# Tuning a minibinder against a Selenomonas PF13711 domain protein

The target is a PF13711 domain protein from Selenomonas, or possibly one domain of it: MVKSLPTWGELFGYRLFFWSNENDEPVHIHVCKGVPTPNATKIWIPPTGNPIVAHNHSGIPTKDLNRLLKGIAANKESIVYSWYQHFGRL

The starting design is a 67-residue minibinder: MEEELARLYREMDRRPRRMIRRFRRSGASSPREFMARIFAERGIDDYEEITLESFAELLSALLRRLQ

Here is the predicted structure of the unmutated complex.
């Protein structure tokens, strides 16, 4: 199954993307290398504080995951904006 | 298990001062120790260490902002 998903962008060779229908959840983003799978690493993006790793079932190495968390924090506004653009908040 | 983590996250997001009060009353030596206790209380046992660290950092940030 190939992707065709809303993609925010890439960091350190990883794709940062959203599943199509996740309006009911707190703001979050998924991370994968290559083809997205249901196990794609999930990271919550709180309104305050640092991103939270909800799970890392796809097994991104800890070193890369730490880099990703810093990059996500640095791009927080853009990611949150993209979330609301894709899912619409009323 | 992920459901419990999401529930905990939403509680901290929705009622941060309540979580801060729990921490202050707990006698825990650090936010990380407190969050580990909370994870255990809720039966959250299949988690990445970085997730525990993330929750500890969230509590730390709340303490700086709201206290």
């Amino acid at each position: 199954m190939v992707k065709s998903l809303p993609t925010w962008g890439e960091l350190f060779g990883y794709r940062l993307f959203f599943w199509s229908n996740e309006n009911d959840e707190p703001v979050h983003i998924h991370v994968c290398k290559g083809v997205p799978t249901p196990n794609a690493t999930k990271i919550w993006i709180p309104p305050t504080g640092n991103p939270i790793v909800a799970h890392n079932h796809s097994g991104i190495p800890t070193k890369d995951l730490n880099r990703l968390l810093k990059g996500i924090a640095a791009n927080k506004e853009s990611i949150v904006y993209s979330w609301y653009q894709h899912f619409g908040r009323l | 298990m992920e459901e419990e983590l999401a529930r905990l996250y939403r509680e901290m997001d929705r009622r941060p001062r309540r979580m801060i009060r729990r921490f202050r009353r707990s006698g825990a030596s650090s936010p990380r120790e407190f969050m580990a206790r909370i994870f255990a209380e809720r039966g959250i046992d299949d988690y990445e260490e970085i997730t525990l660290e993330s929750f500890a950092e969230l509590l730390s940030a709340l303490l700086r902002r709201l206290q």

The target's site offers nonpolar strand residues, including W44, I52 and V53, and a loop running from I45 to P51. Around them lie P26, the charged D24, E25 and K42, and a helix bearing L65 and L69. The binder meets this surface mainly with helices 1 and 4.

All structures and binding effects here are computed estimates that experiments would have to confirm. Each mutant is made from the incumbent, the best design so far. Mutations are always in the binder, and its partners are marked as target residues.

## 1. L5F/R65K

L5 in helix 1 rests on target W44, while R65 in helix 4 grazes target T48. What do a phenylalanine and a lysine do here?

Result: The mutant ranks worse, and the starting design stays. No reliable binding pose emerges, so contacts cannot explain the loss.

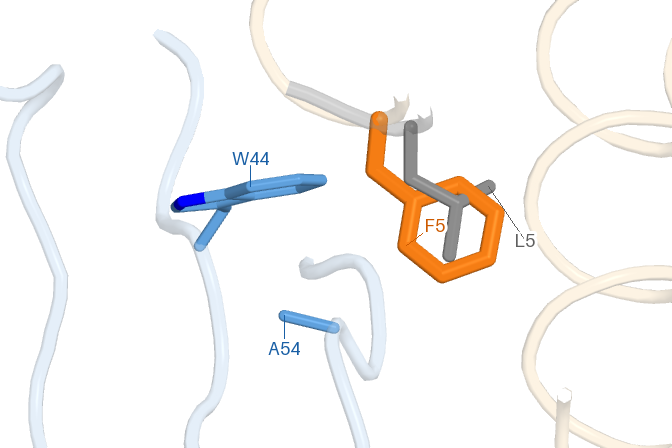
L5F beside target W44 and A54, with the old side chain gray, the new one orange and target residues blue. Throughout, dashed lines are the polar contacts of just the one model drawn; the discussion ignores those that don't recur across predictions.

## 2. A6R

A6 in helix 1 touches target W44. How does a long, positive side chain fare there?

Result: A6R ranks better and becomes the incumbent. R6 forms a salt bridge with target E25 and lies against target P26 and W44, while R10 gains a hydrogen bond to the target D24 backbone. These gains probably outweigh repulsion from nearby target K42.

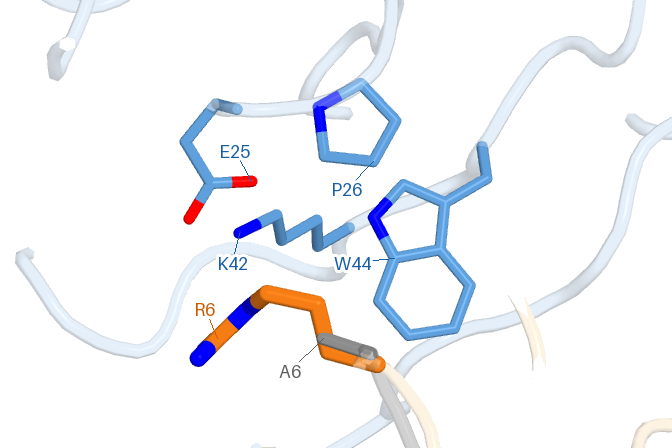
A6R with target E25, P26, K42 and W44.

## 3. T51I/E57N

In helix 4, T51 hydrogen-bonds to the target V53 backbone, and E57 brushes target N50. What follows from giving up a hydroxyl and a charge?

Result: Predicted binding tightens, and both mutations are kept. I51 packs against target V53, S54 takes over the backbone hydrogen bond, and E48 gains one to target N56. Adding nonpolar contact while keeping that backbone satisfied may explain the gain.

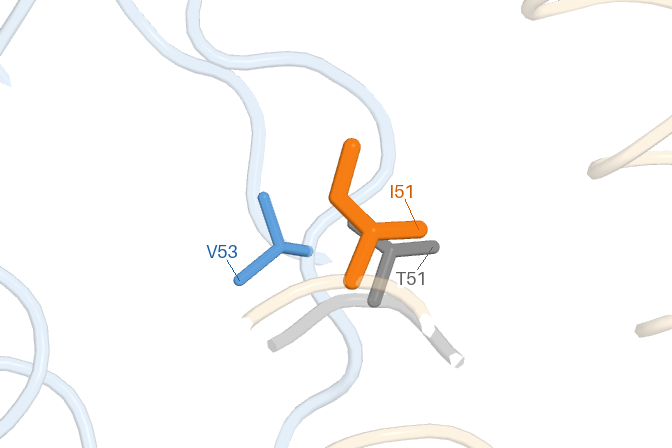
T51I beside target V53.

## 4. A61S/R65L

Late in helix 4, A61 lightly touches target T48 and G49, and R65 now leans on target T48. How do serine and leucine compare?

Result: The pair ranks better and is carried forward. S61 meets target G49 and hydrogen-bonds to the target N50 backbone. Binder L65 keeps the contact with target T48, and L58 and L62 gain contacts with the same loop, suggesting a snugger fit overall.

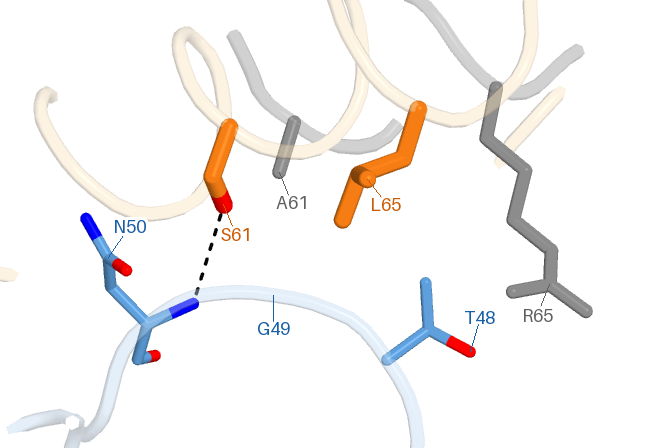
A61S/R65L with target T48, G49 and N50.

## 5. P16E/S29R/L58Y

P16 in helix 2 and S29 in a loop make no lasting target contact, while L58 in helix 4 sits on target G49 and I52. What happens when all three change?

Result: This mutant ranks far worse and is dropped. Without a dependable pose, the damage cannot be traced to any one mutation.

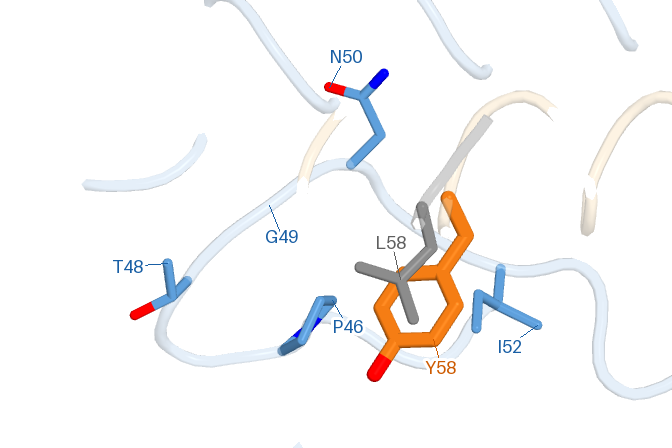
L58Y, laid onto the incumbent's pose, with target P46, G49 and I52.

## 6. E53S/S54A

In helix 4, E53 just reaches target N66. S54 touches target I52 and V53 and hydrogen-bonds to the latter's backbone. What does trimming both do?

Result: Binding is predicted to be far weaker, so the incumbent stays. A54 retains only target I52, and several contacts with the target loop disappear. Alanine has no hydroxyl, making the lost hydrogen bond a likely cause.

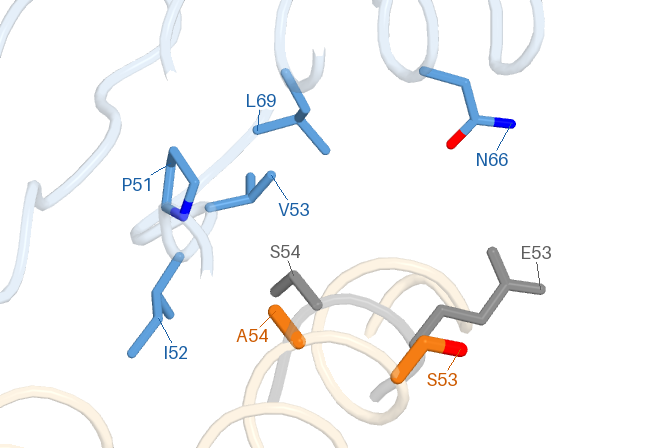
E53S/S54A with target I52, V53 and N66.

## 7. E2L/L58V

E2 in helix 1 forms a salt bridge with target K42 and touches target W44, though it lies near the negative target E25. L58 covers target G49 and I52. How do leucine and valine serve?

Result: They rank far worse and are discarded. L2 touches target W44 and A54 but cannot form the salt bridge. The shorter V58 misses target G49, and S61 and L62 lose loop contacts. Either mutation could be responsible.

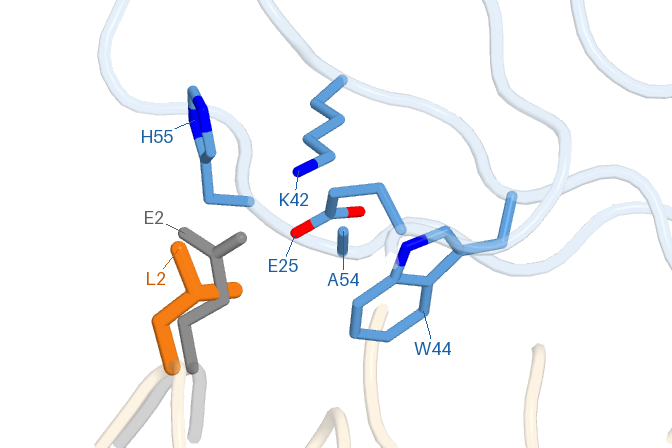
E2L with target E25, K42, W44 and A54.

## 8. Y9F/E48Y/I50V

Y9 in helix 1 nestles among target P26, W44, P46 and I52. Loop residue E48 hydrogen-bonds to target N56, and I50 in helix 4 touches target L65. What comes of changing them together?

Result: The ranking is far worse, leaving the incumbent in place. The pose is uncertain, so the role of the missing Y9 hydroxyl cannot be separated from the other changes.

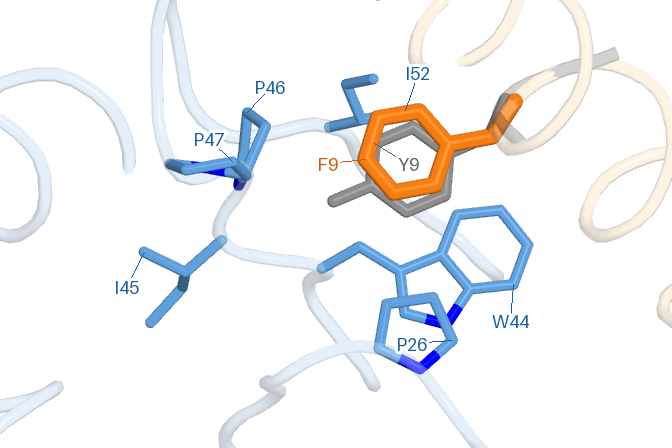
Y9F among target P26, W44, P46 and I52.

## 9. Y9L/D13L

One turn beyond Y9 and its nonpolar cradle, D13 touches target P47. What if both become leucine?

Result: The mutant is predicted to bind more weakly and is set aside. L9 reaches only target W44, L13 meets target P46, and R6 and R10 lose their polar links to target E25 and D24. Leucine probably cannot span the surface that the aromatic ring covers.

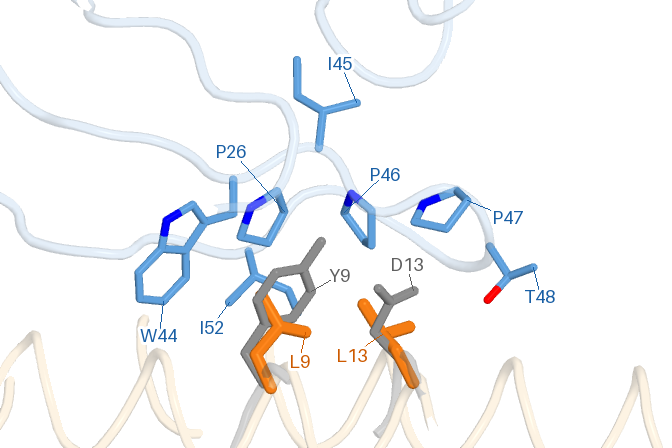
Y9L/D13L with target P26, W44, P46 and P47.

## 10. I50N/S54N

I50 lies against target L65, and S54 fits against target I52 and V53. How does asparagine fare at both positions?

Result: It ranks far worse, with no trustworthy pose, and the incumbent holds. An amide may be too polar at 50 or too bulky at 54, though no contacts confirm this.

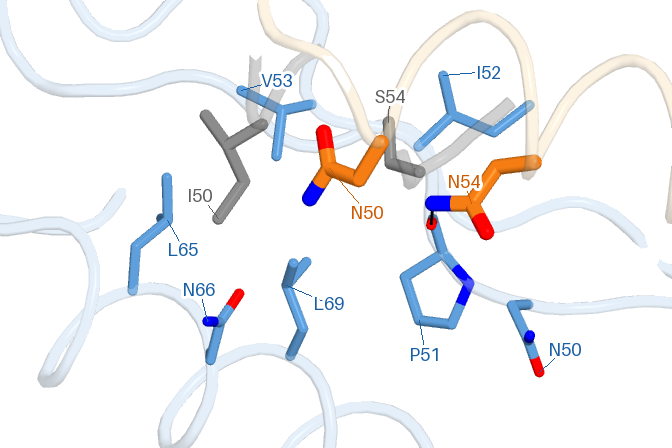
I50N/S54N with target I52, V53, L65 and L69.

## 11. E2D/E48Q

E2 pairs with target K42 and touches target W44, while E48 bonds to target N56. What do two conservative mutations do?

Result: Predicted binding weakens, and neither is kept. Q48 preserves its hydrogen bond, but the shorter D2 trades its partners for target H57, and L5 leaves target W44. Those losses, or the missing charge at 48, may contribute.

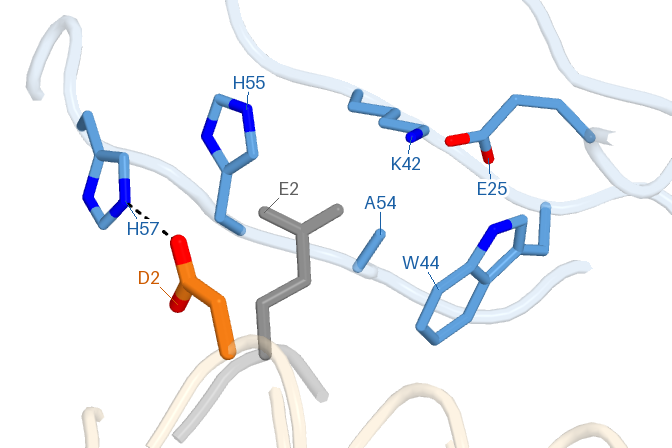
E2D with target K42, W44 and H57.

## 12. R6F/F55M

R6 bridges to target E25 and touches target W44, and F55 in helix 4 contacts target I52. What if one gains a ring and the other loses one?

Result: This combination ranks worse and is left behind. F6 lies on target P26 and W44, and M55 still meets target I52. The salt bridge and R10's bond to target D24 are gone, and packing apparently does not compensate.

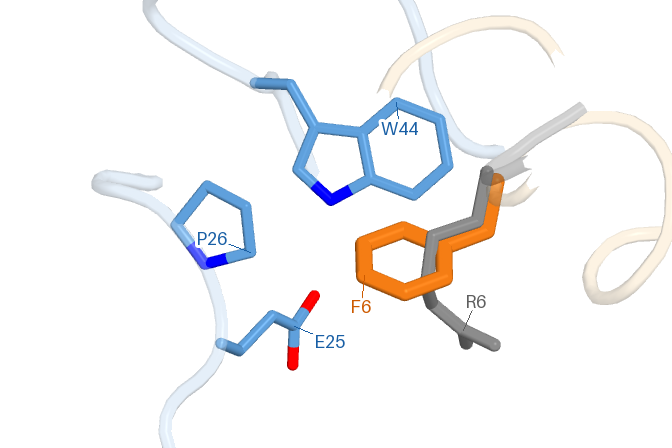
R6F with target E25, P26 and W44.

## 13. E2Y/L5M/E48K

E2 and L5 both touch target W44, with E2 also pairing with target K42, and E48 bonds to target N56. How does a less acidic set compare?

Result: It ranks far worse, and the incumbent remains. Tyrosine cannot form the salt bridge, but with no convincing pose the cause stays open.

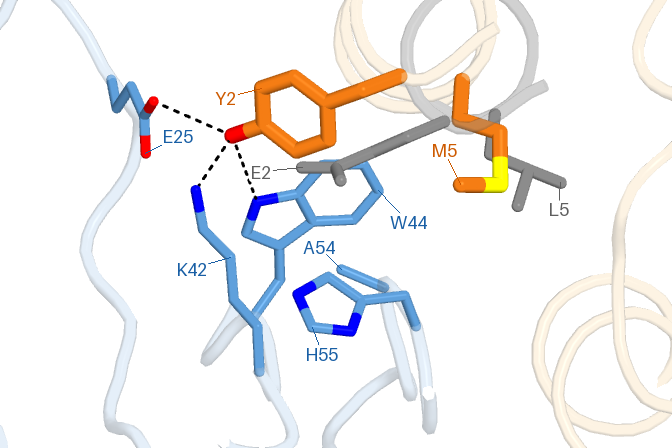
E2Y/L5M with target K42, W44 and A54.

## 14. E4L/D46G/L58Y

E4 in helix 1 and D46 in a loop have no stable target partner, while L58 rests on target G49 and I52. What does this trio do?

Result: The mutant ranks far better and becomes the incumbent. Y58 keeps both contacts and extends to target P46, while L4 and G46 stay off the interface. Aromatic rings pack well on proline, a plausible source of the gain. Yet mutant 5 also carries L58Y, so the accompanying mutations evidently matter in one or both cases.

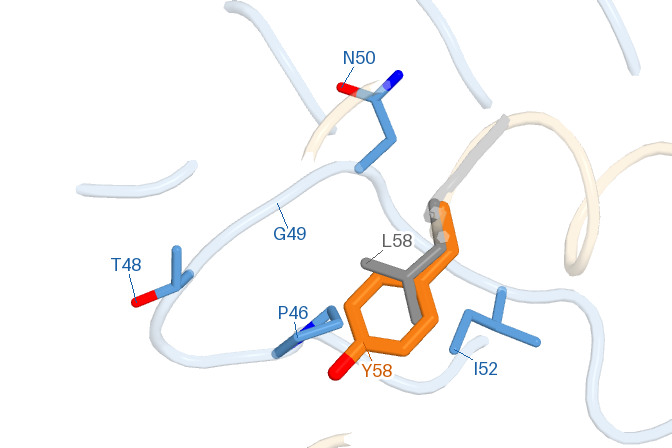
L58Y with target P46, G49 and I52.

## 15. L5R

L5 sits against target W44. How does arginine compare?

Result: The ranking is about the same, and L5 stays. R5 still touches the tryptophan and adds a hydrogen bond to the target A54 backbone, a gain perhaps offset by the cost of partly burying a charge.

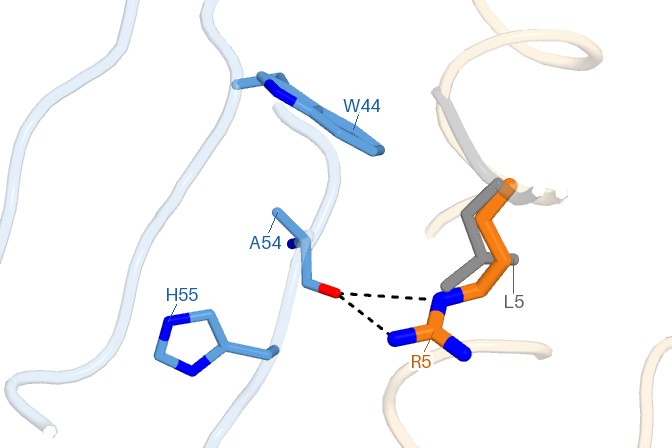
L5R with target W44, A54 and H55.

## 16. R10K/E53S/L62I

R10 in helix 1 bonds to the target D24 backbone and touches target P26. In helix 4, E53 skims target N66 and L62 meets target T48. What do these replacements change?

Result: Predicted binding hardly moves, so none is adopted. K10 and I62 reproduce the old contacts, and S53 has no steady partner. Tolerance of E53S here points toward S54A as the problem in mutant 6.

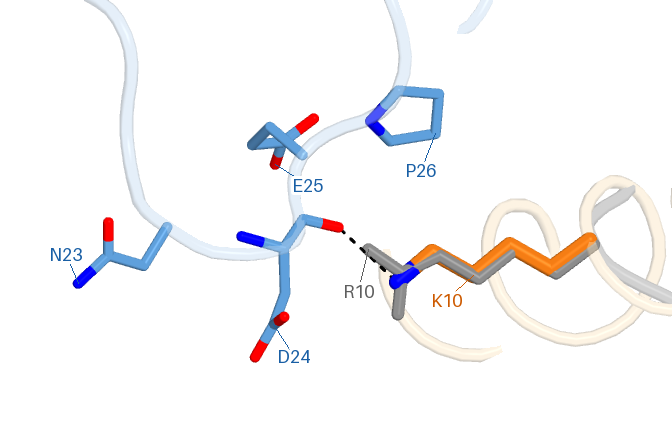
R10K with target D24 and P26.

## 17. I50T

I50 now contacts target L65 and L69. What does a smaller, more polar branched residue do?

Result: I50T ranks about level with the incumbent, which is retained. T50 keeps only target L65, suggesting that the contact with target L69 adds little.

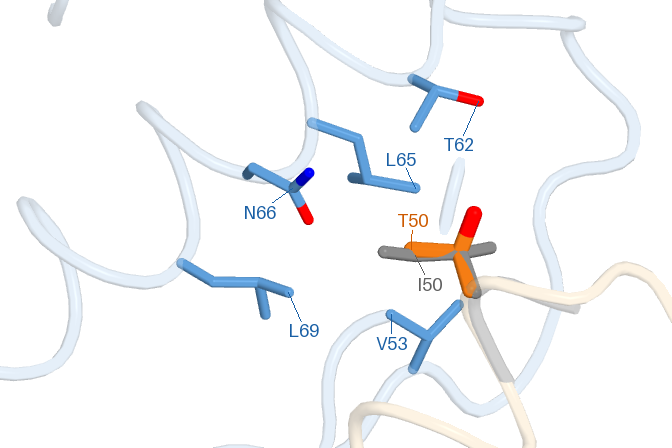
I50T with target L65 and L69.

## 18. E2D/I51M

E2 engages target K42 and W44, and I51 lies on target V53. How does aspartate fare alongside methionine?

Result: There is little change in rank, and the incumbent stands. M51 keeps target V53, D2 again switches to target H57, and F55 gains target W44. The salt bridge to target K42 therefore seems dispensable in this setting.

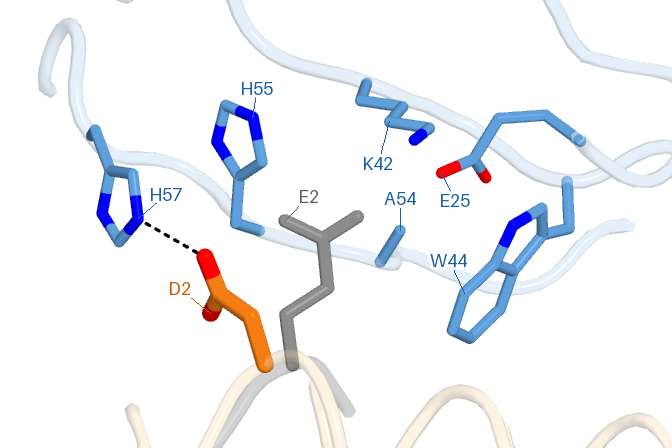
E2D with target E25, K42, W44 and H57.

## 19. E2D/Y58K

E2 pairs with target K42, and Y58 spans target P46, G49 and I52. What if the aspartate comes with a lysine at 58?

Result: The mutant is predicted to bind far more weakly and is rejected. D2 again meets target H57. K58 keeps target I52 and bonds to the target T48 backbone, but loses target P46 and G49. Since mutant 18 tolerates E2D, losing the ring is the likelier cause.

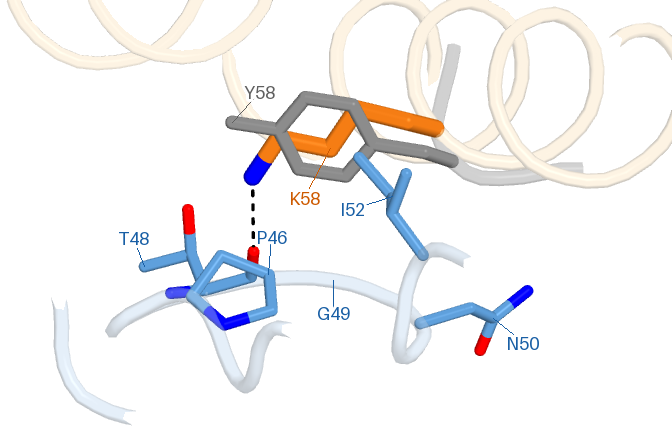
Y58K with target P46, T48, G49 and I52.

## What this target wants

The best design is mutant 14, which carries E4L/A6R/D46G/T51I/E57N/L58Y/A61S/R65L and ranks far better than the start: MEELLRRLYREMDRRPRRMIRRFRRSGASSPREFMARIFAERGIDGYEEIILESFANYLSSLLRLLQ

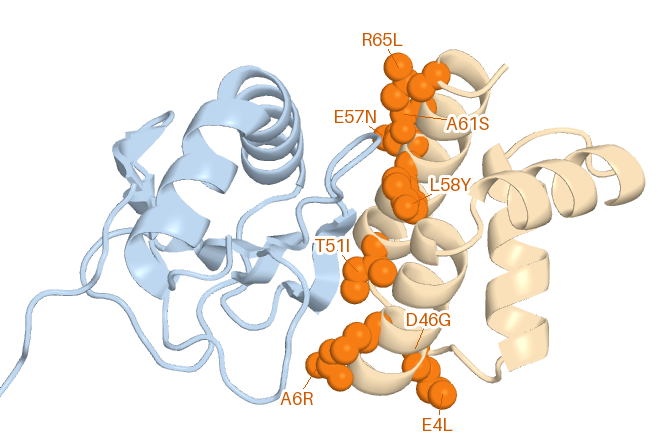
The final complex, with the target pale blue, the binder pale orange and side chains that differ from the start as orange spheres.

The predictions favor tyrosines at binder positions 9 and 58, together covering target P26, W44, P46, G49 and I52. Around them, they favor arginine at 6 to pair with target E25, the only gain isolated by a single mutation, and serines at 54 and 61 to hydrogen-bond to the target backbone. Nonpolar side chains at 51, 55, 62 and 65 complete the packing on target V53, I52 and T48.

There is more freedom elsewhere: leucine or arginine at 5, arginine or lysine at 10, and isoleucine or threonine at 50. Acidic residues remain the safer choice at 2 and 48.

The predictions argue against losing the ring at 9 or 58, replacing serine at 54, or removing the charge at 2 or 6, although each of these warnings rests on mutants with several changes.